# Editing an antibody Fv against a helix-turn-helix protein

The target is a helix-turn-helix protein from Pseudomonas.

Target sequence: MNDAQRQEREIKRQKAIRAENAPLNSITARTVAKSTQRLILAKRITLEEASLQIGIDRSILDDLFEKNRLSAPSLNKIKAWASGRPFKAL

Starting heavy chain (HC) and light chain (LC), each numbered sequentially: VH: EVQLVQSGAEVKKPGESLKISCKGSGYDYPIYYIGWVRQMPGEGLEWLGIIHLHNSDTKYSPSFQGQVTISVDKSINTAYLHWSSLKASDTAMYFCARSYIRFSGGKSYPSEFHPWGQGTLVTVSS VL: EIQMTQSPSTLSASVGDRVTITCRASQSINSLLAWYQQKPGKAPKLLIYKASSLRSGVPSRFSASGSGTEFTLTISGLQPDDFATYYCQQYYSSSVAFGQGTKVEIK

Here is the predicted structure of the unmutated complex.
Amino acid sequence: MNDAQRQEREIKRQKAIRAENAPLNSITARTVAKSTQRLILAKRITLEEASLQIGIDRSILDDLFEKNRLSAPSLNKIKAWASGRPFKAL
Amino acid sequence: EVQLVQSGAEVKKPGESLKISCKGSGYDYPIYYIGWVRQMPGEGLEWLGIIHLHNSDTKYSPSFQGQVTISVDKSINTAYLHWSSLKASDTAMYFCARSYIRFSGGKSYPSEFHPWGQGTLVTVSS
Amino acid sequence: EIQMTQSPSTLSASVGDRVTITCRASQSINSLLAWYQQKPGKAPKLLIYKASSLRSGVPSRFSASGSGTEFTLTISGLQPDDFATYYCQQYYSSSVAFGQGTKVEIK
């Protein structure tokens, strides 16, 4: 594989990483914010407890609820949490 | 972006009624409290009470119980602070602020306030 | 009702100073305390929640600690933007309470 082919593969890889981490559009993020808040309320937990259960920093929830901003990786963690998958025993 | 937008400044006479508003935008589901906070000229922050946007459950500061009414119109995501008869001592800046619901021991409690509305200056004078 | 007492009520400081503000609760509030900054004519701004957690976007020169009944807010290397009034707030009980405020003034 020559240098031009290697560089093209790296460019494609970087583009894929950027697309995978791209933020959701604000309408979709707002919908996710609503369902996440409903679930936090139904679970009767704090934002801090929710961030620990989801496995994301509290600031990511703050951005979601305050700015309607969320990345796809963080959405995947929220979806896993919403399906009832536990992270750790005490 | 989530914002709380309050109604404009008011100049009133003693004995008049007044209702000021706090409208939330950028979120759809009212799983929050809205709190009202008073600040008299040159003084500190005084919590007046909170209201649950969805079910209208209300808690007043004991110091303000019976002096004001807090209400909500959940169809437009708006909370209100209402006086049936204003007094000169009601002259102050009034803020609304959003709180997440915190659960403990099977009960619901307020949390820290964010965001805050821009404030509504109420002036009551003869 | 839980009473919150701040000290000092006013302090004079210069740019670059280390400033410490104390808030005391009349009973244990665990770590359920927030700190706010307020400038004249503006709404309060949340700085710290849960006694020591810094809000995203708040400068790292702000820090806070405490639990139970005694809490501190510290500004290390005071800047011109930090001259303001600071309030603590407990959210342990359903009857929220603020401290009376601490005004940080230019010396």

Every structure and binding outcome here is computed, not measured.

## Variant 1

Problem: Which word fits the predicted binding of HC F103I, stronger or weaker?

Solution: Weaker. In CDR-H3, HC F103 rests against target L41 and R44. With isoleucine, the binder cannot be placed reliably, perhaps because a smaller, branched side chain cannot cover the same surface. The starting design remains the parent.

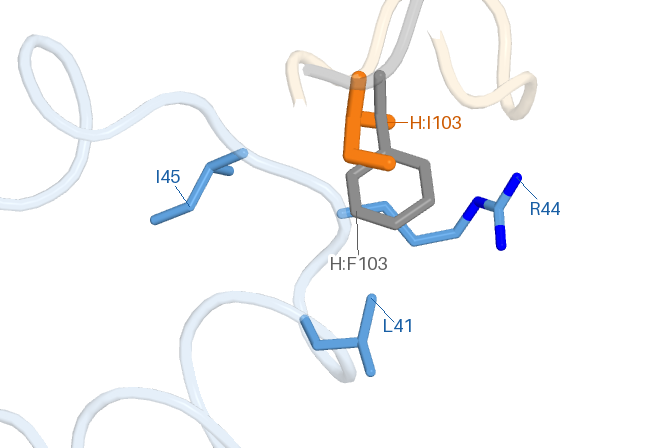
HC F103I laid onto the parent's pose, with the old side chain gray, the new one orange, and target L41, R44 and I45 blue. Here and below, any dashes link polar atoms that lie close in one sampled model; the text goes by what most predictions agree on, which may be fewer bonds.

## Variant 2

Problem: Is modelled binding enhanced by HC G26K?

Solution: Yes, enhanced. The CDR-H1 glycine only grazes target N68, while the lysine sits near the similarly charged target R30. Elsewhere, HC P30 gains contact with target L41, and HC R102 loses target T46. These contacts do not readily explain the gain. HC G26K is carried forward.

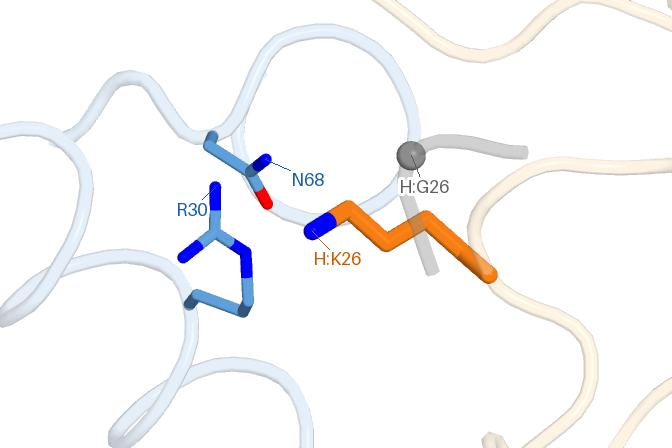
HC G26K near target R30 and N68, with the old binder laid onto the new pose.

## Variant 3

Problem: Does HC K107E + LC Y49F help or hurt predicted binding?

Solution: It hurts. CDR-H3 position 107 loses its faint contact with target R44, while LC framework position 49 still lies against target R58. HC Y27 gains contact with target R30 as HC K26 leaves it. Neither the charge reversal nor the missing hydroxyl can be singled out, and both edits are dropped.

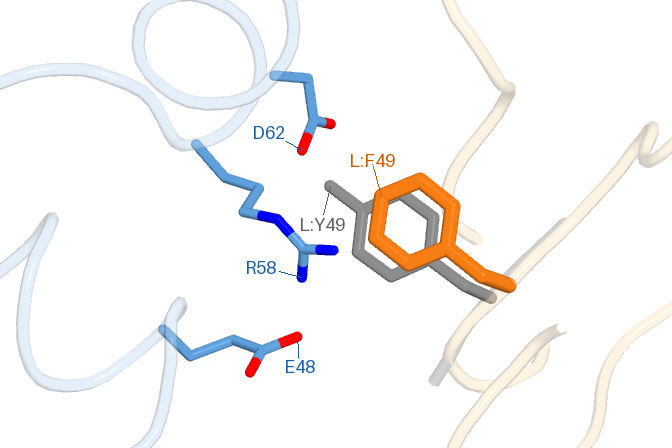
LC Y49F with target E48, R58 and D62.

## Variant 4

Problem: For computed binding, is HC E112Y + LC R55N an upgrade or a downgrade?

Solution: A large downgrade. In the parent, HC E112 in CDR-H3 forms a salt bridge with target R58, despite lying near target E48. LC R55 in CDR-L2 bridges to target D62 and E66. The variant has no dependable pose, plausibly because it removes both charged partners together. The parent stays.

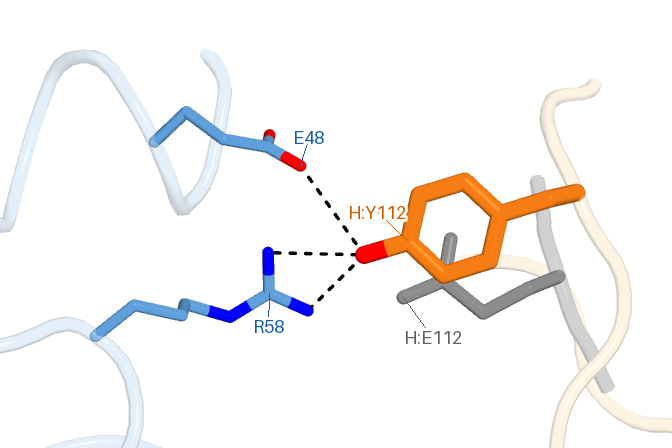
HC E112Y with target E48 and R58.

## Variant 5

Problem: Suppose LC Y49I is swapped in. Is that an upgrade for predicted binding?

Solution: No, a steep downgrade. The framework tyrosine lies against target R58, and with isoleucine the modelled complex becomes uncertain. A flat aromatic ring probably suits arginine better than a branched aliphatic group does. The tyrosine is retained.

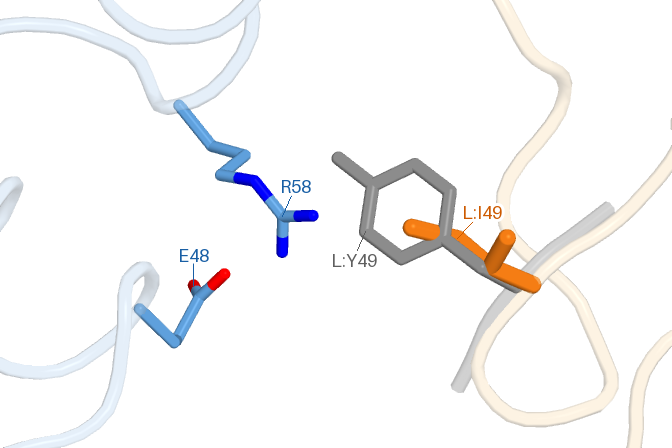
LC Y49I with target E48 and R58.

## Variant 6

Problem: Is this binder improved by HC P30A?

Solution: It appears so; predicted binding strengthens. The CDR-H1 proline touches target Q37, R38 and L41. Alanine keeps the R38 contact and makes a backbone hydrogen bond to Q37. HC Y27 also settles against target E66, K67 and N68, while HC Y29 leaves target K34 and Q37. Removing proline frees a backbone NH and may let the loop reseat. This becomes the parent.

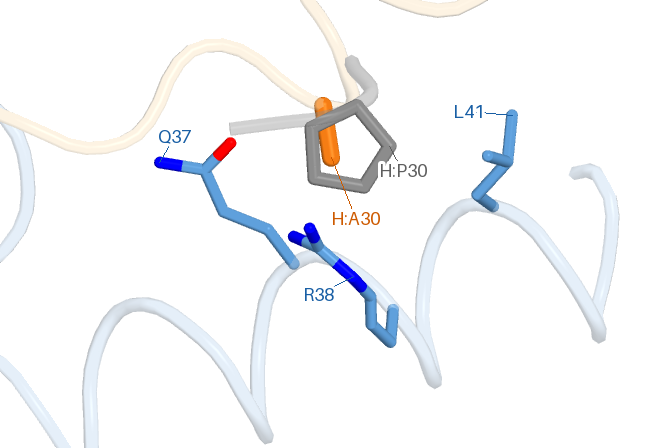
HC P30A with target Q37, R38 and L41.

## Variant 7

Problem: Pick the word for the expected binding of HC Y27N: stronger or weaker?

Solution: Weaker. The CDR-H1 tyrosine spans target E66, K67 and N68, where a helix gives way to a loop. Asparagine offers only a hydrogen bond to N68, which apparently cannot replace that broad packing. The edit is discarded.

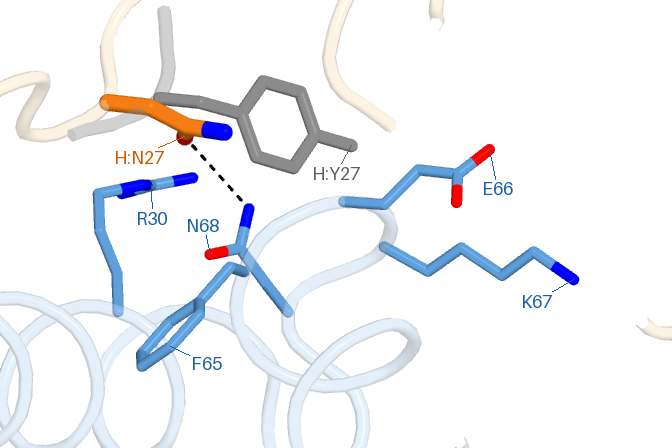
HC Y27N with target R30, F65, E66, K67 and N68.

## Variant 8

Problem: Is predicted binding enhanced by HC Y27L + HC A30F?

Solution: No, essentially unaltered. Leucine keeps only target E66 from the tyrosine's contacts. Phenylalanine preserves the backbone bond to target Q37 and spreads across K34, Q37 and R38. HC K26 and HC D28 also engage target R30. Gains may offset losses, but neither edit is tested alone. The parent is unchanged.

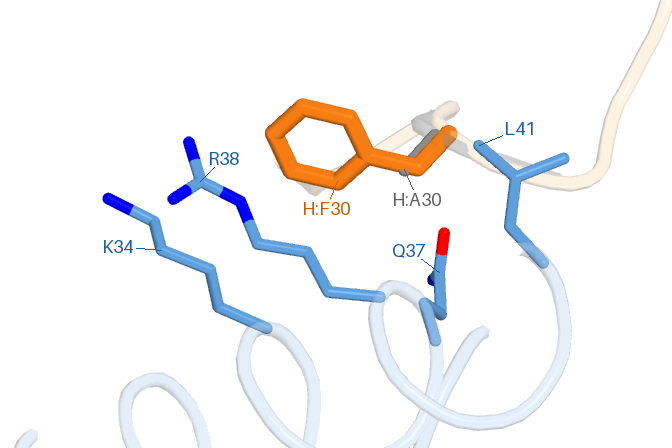
HC A30F with target K34, Q37, R38 and L41.

## Variant 9

Problem: Does LC R55K help or hurt modelled binding?

Solution: Neither. Lysine keeps the salt bridges to target D62 and E66 without arginine's close approach to target R58, and HC H114 gains contact with target E66. Either positive side chain seems to suit this acidic patch. The parent keeps arginine.

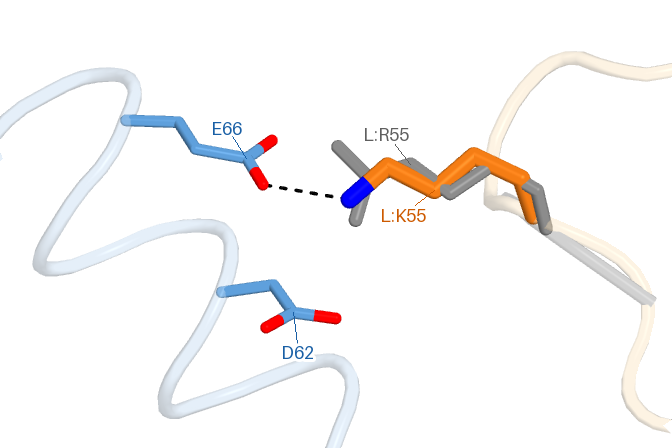
LC R55K with target D62 and E66.

## Variant 10

Problem: For predicted binding, is HC K26D an upgrade or a downgrade?

Solution: Neither; a sideways move. In this parent, the lysine only brushes target R30 and N68. Aspartate forms a salt bridge with R30 to no evident benefit, suggesting that charge matters little at this position. Lysine stays.

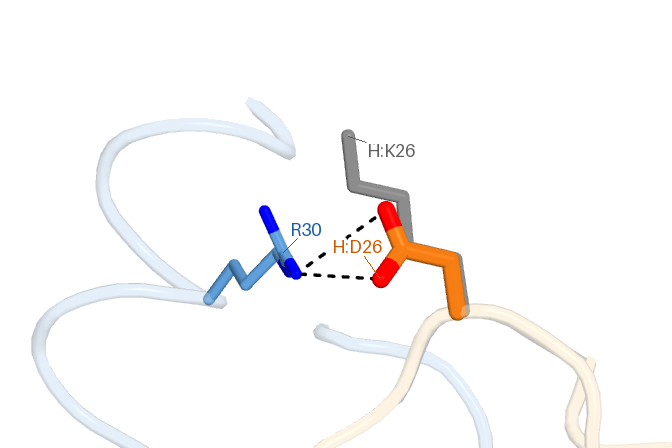
HC K26D with target R30.

## Variant 11

Problem: Suppose HC A30D goes in. Would computed binding get an upgrade?

Solution: No, a severe downgrade. The backbone bond to target Q37 survives, but packing against target R38 disappears, with no salt bridge in its place. HC Y27 loses target E66, K67 and N68, although HC Y100 gains a hydrogen bond to E66. A carboxylate may be costly to bury against this helix, unsettling the loop. Alanine is retained.

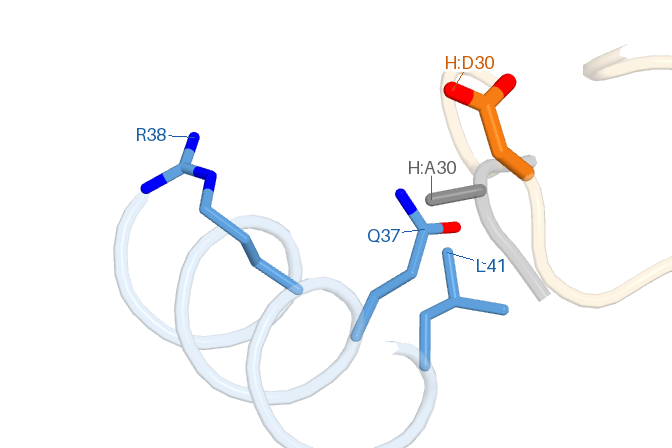
HC A30D with target Q37, R38 and L41.

## Variant 12

Problem: Is this binder improved by HC Y32S + LC R55K?

Solution: It appears so; modelled binding is stronger. Serine in CDR-H1 gives up the tyrosine's contacts with target Q37 and F65, while lysine maintains the bridges to target D62 and E66. HC Y100 now lies against target F65 and trades its hydrogen bond with target E48 for one with E66.

LC R55K alone is neutral on the same parent, which points to HC Y32S, alone or in combination. The smaller residue may make room for HC Y100. Both edits are carried forward.

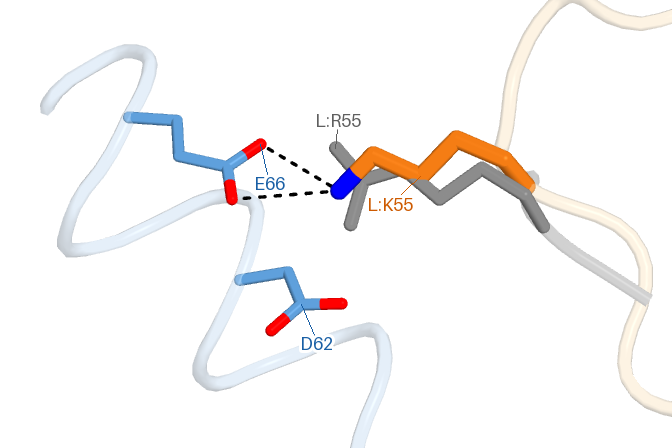
LC R55K beside target D62 and E66.

## Variant 13

Problem: Which describes the predicted binding of HC I31V, stronger or weaker?

Solution: Much weaker. In CDR-H1, HC I31 nestles among target Q37, I40, L41, L47 and F65, with a backbone hydrogen bond to Q37. Valine is just one carbon smaller, yet yields no trustworthy pose. This largely hydrophobic patch seems to need close filling, and isoleucine stays.

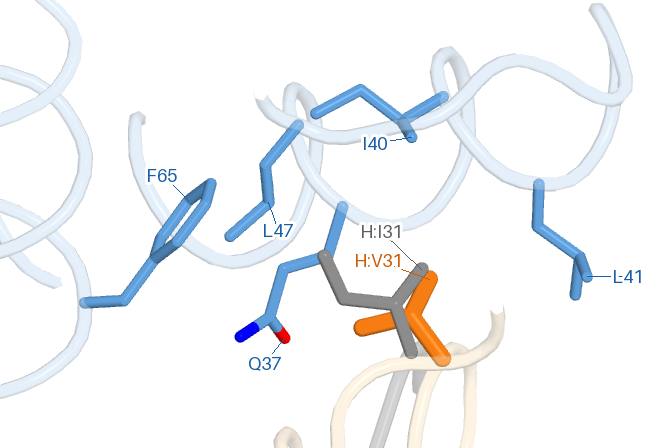
HC I31V with target Q37, I40, L41, L47 and F65.

## Variant 14

Problem: Is computed binding enhanced by HC D28T + HC A30D?

Solution: No, greatly diminished. In CDR-H1, HC D28 contacts target K34 and Q37 and forms a salt bridge with R38; threonine holds none of these. Aspartate at HC 30 loses alanine's backbone bond to target Q37 and merely skims the helix, while HC I31 loses target F65. HC A30D is harmful alone on an earlier parent, so the threonine's share is unclear. Neither edit is kept.

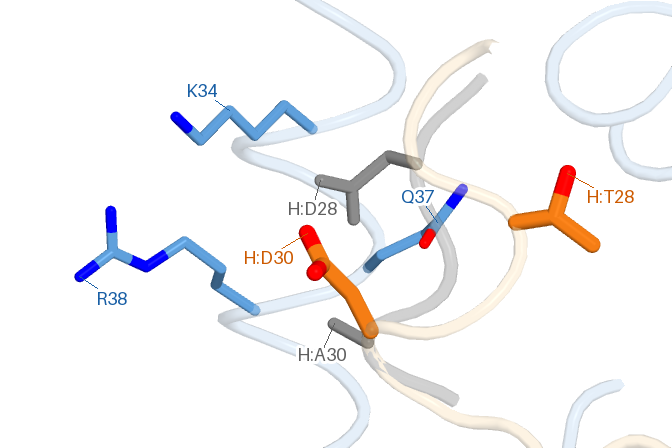
HC D28T + HC A30D with target K34, Q37 and R38.

## Variant 15

Problem: Does LC K55P help or hurt expected binding?

Solution: It hurts. Proline makes no lasting target contact, so lysine's salt bridges to target D62 and E66 vanish. New packing between HC R98 and target E66 apparently cannot make up for the missing charge. The parent stands.

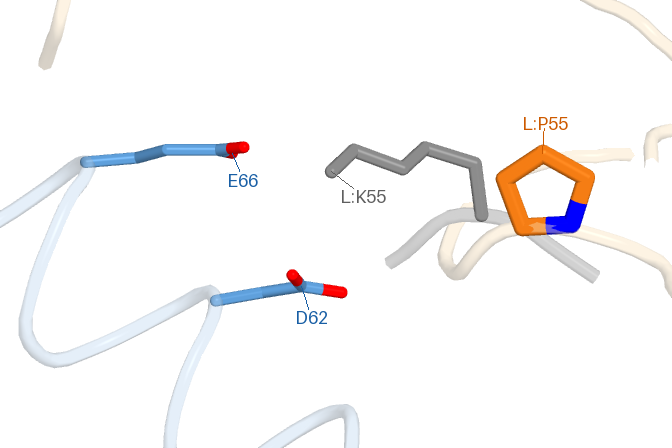
LC K55P with target D62 and E66.

## Variant 16

Problem: For predicted binding, is HC Y27K + LC Y49N an upgrade or a downgrade?

Solution: A major downgrade. In the parent, HC Y27 covers target E66, K67 and N68, and LC Y49 meets target R58. Without these rings, no convincing complex emerges. Earlier single edits suggest that both losses could contribute. The variant is set aside.

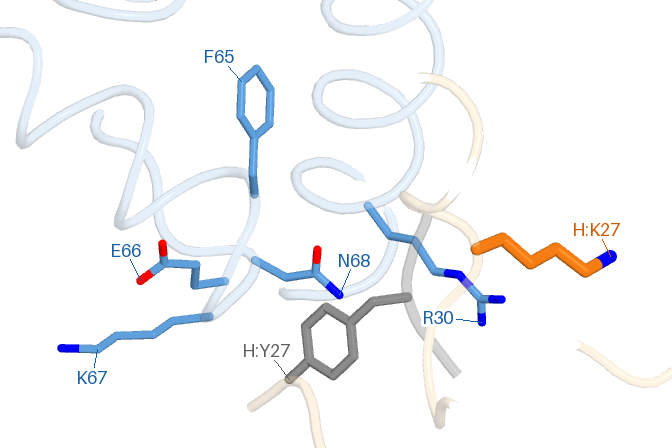
HC Y27K laid onto the parent's pose, with target R30, F65, E66, K67 and N68.

## What this target wants

The best design is variant 12, carrying HC G26K + HC P30A + HC Y32S + LC R55K. It is predicted to bind far better than the start, through a confidently modelled interface.

Final sequence: VH: EVQLVQSGAEVKKPGESLKISCKGSKYDYAISYIGWVRQMPGEGLEWLGIIHLHNSDTKYSPSFQGQVTISVDKSINTAYLHWSSLKASDTAMYFCARSYIRFSGGKSYPSEFHPWGQGTLVTVSS VL: EIQMTQSPSTLSASVGDRVTITCRASQSINSLLAWYQQKPGKAPKLLIYKASSLKSGVPSRFSASGSGTEFTLTISGLQPDDFATYYCQQYYSSSVAFGQGTKVEIK

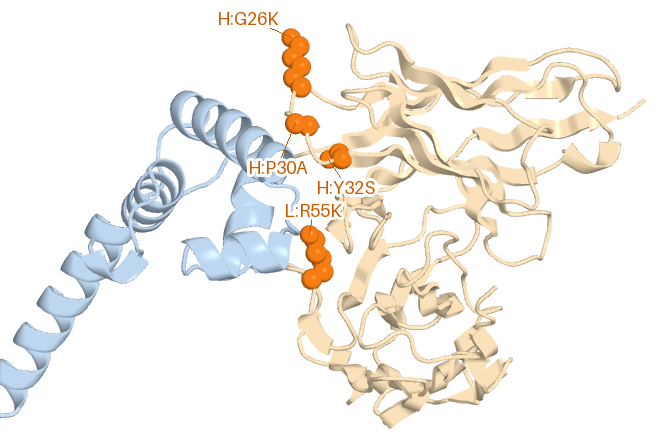
The final complex, with the target pale blue, the binder pale orange, and side chains that differ from the start as orange spheres.

The predictions favor close hydrophobic packing, with isoleucine at HC 31 among target I40, L41, L47 and F65, supported by HC Y100 and HC F103. They also favor tyrosine at HC 27 across target E66 to N68, and at LC 49 against target R58.

Around that packing, the preferred models pair charges: lysine or arginine at LC 55 with target D62 and E66, HC R98 with target E66, HC E112 with target R58, and HC D28 with target R38. In CDR-H1, they favor alanine over proline at HC 30, a small serine at HC 32 (tested alongside LC K55), and lysine or aspartate about equally at HC 26.

The predictions disfavor aspartate at HC 30 despite its basic neighbors on the target, a shorter side chain at HC 31, loss of the positive charge at LC 55, and isoleucine in place of the rings at HC 103 or LC 49.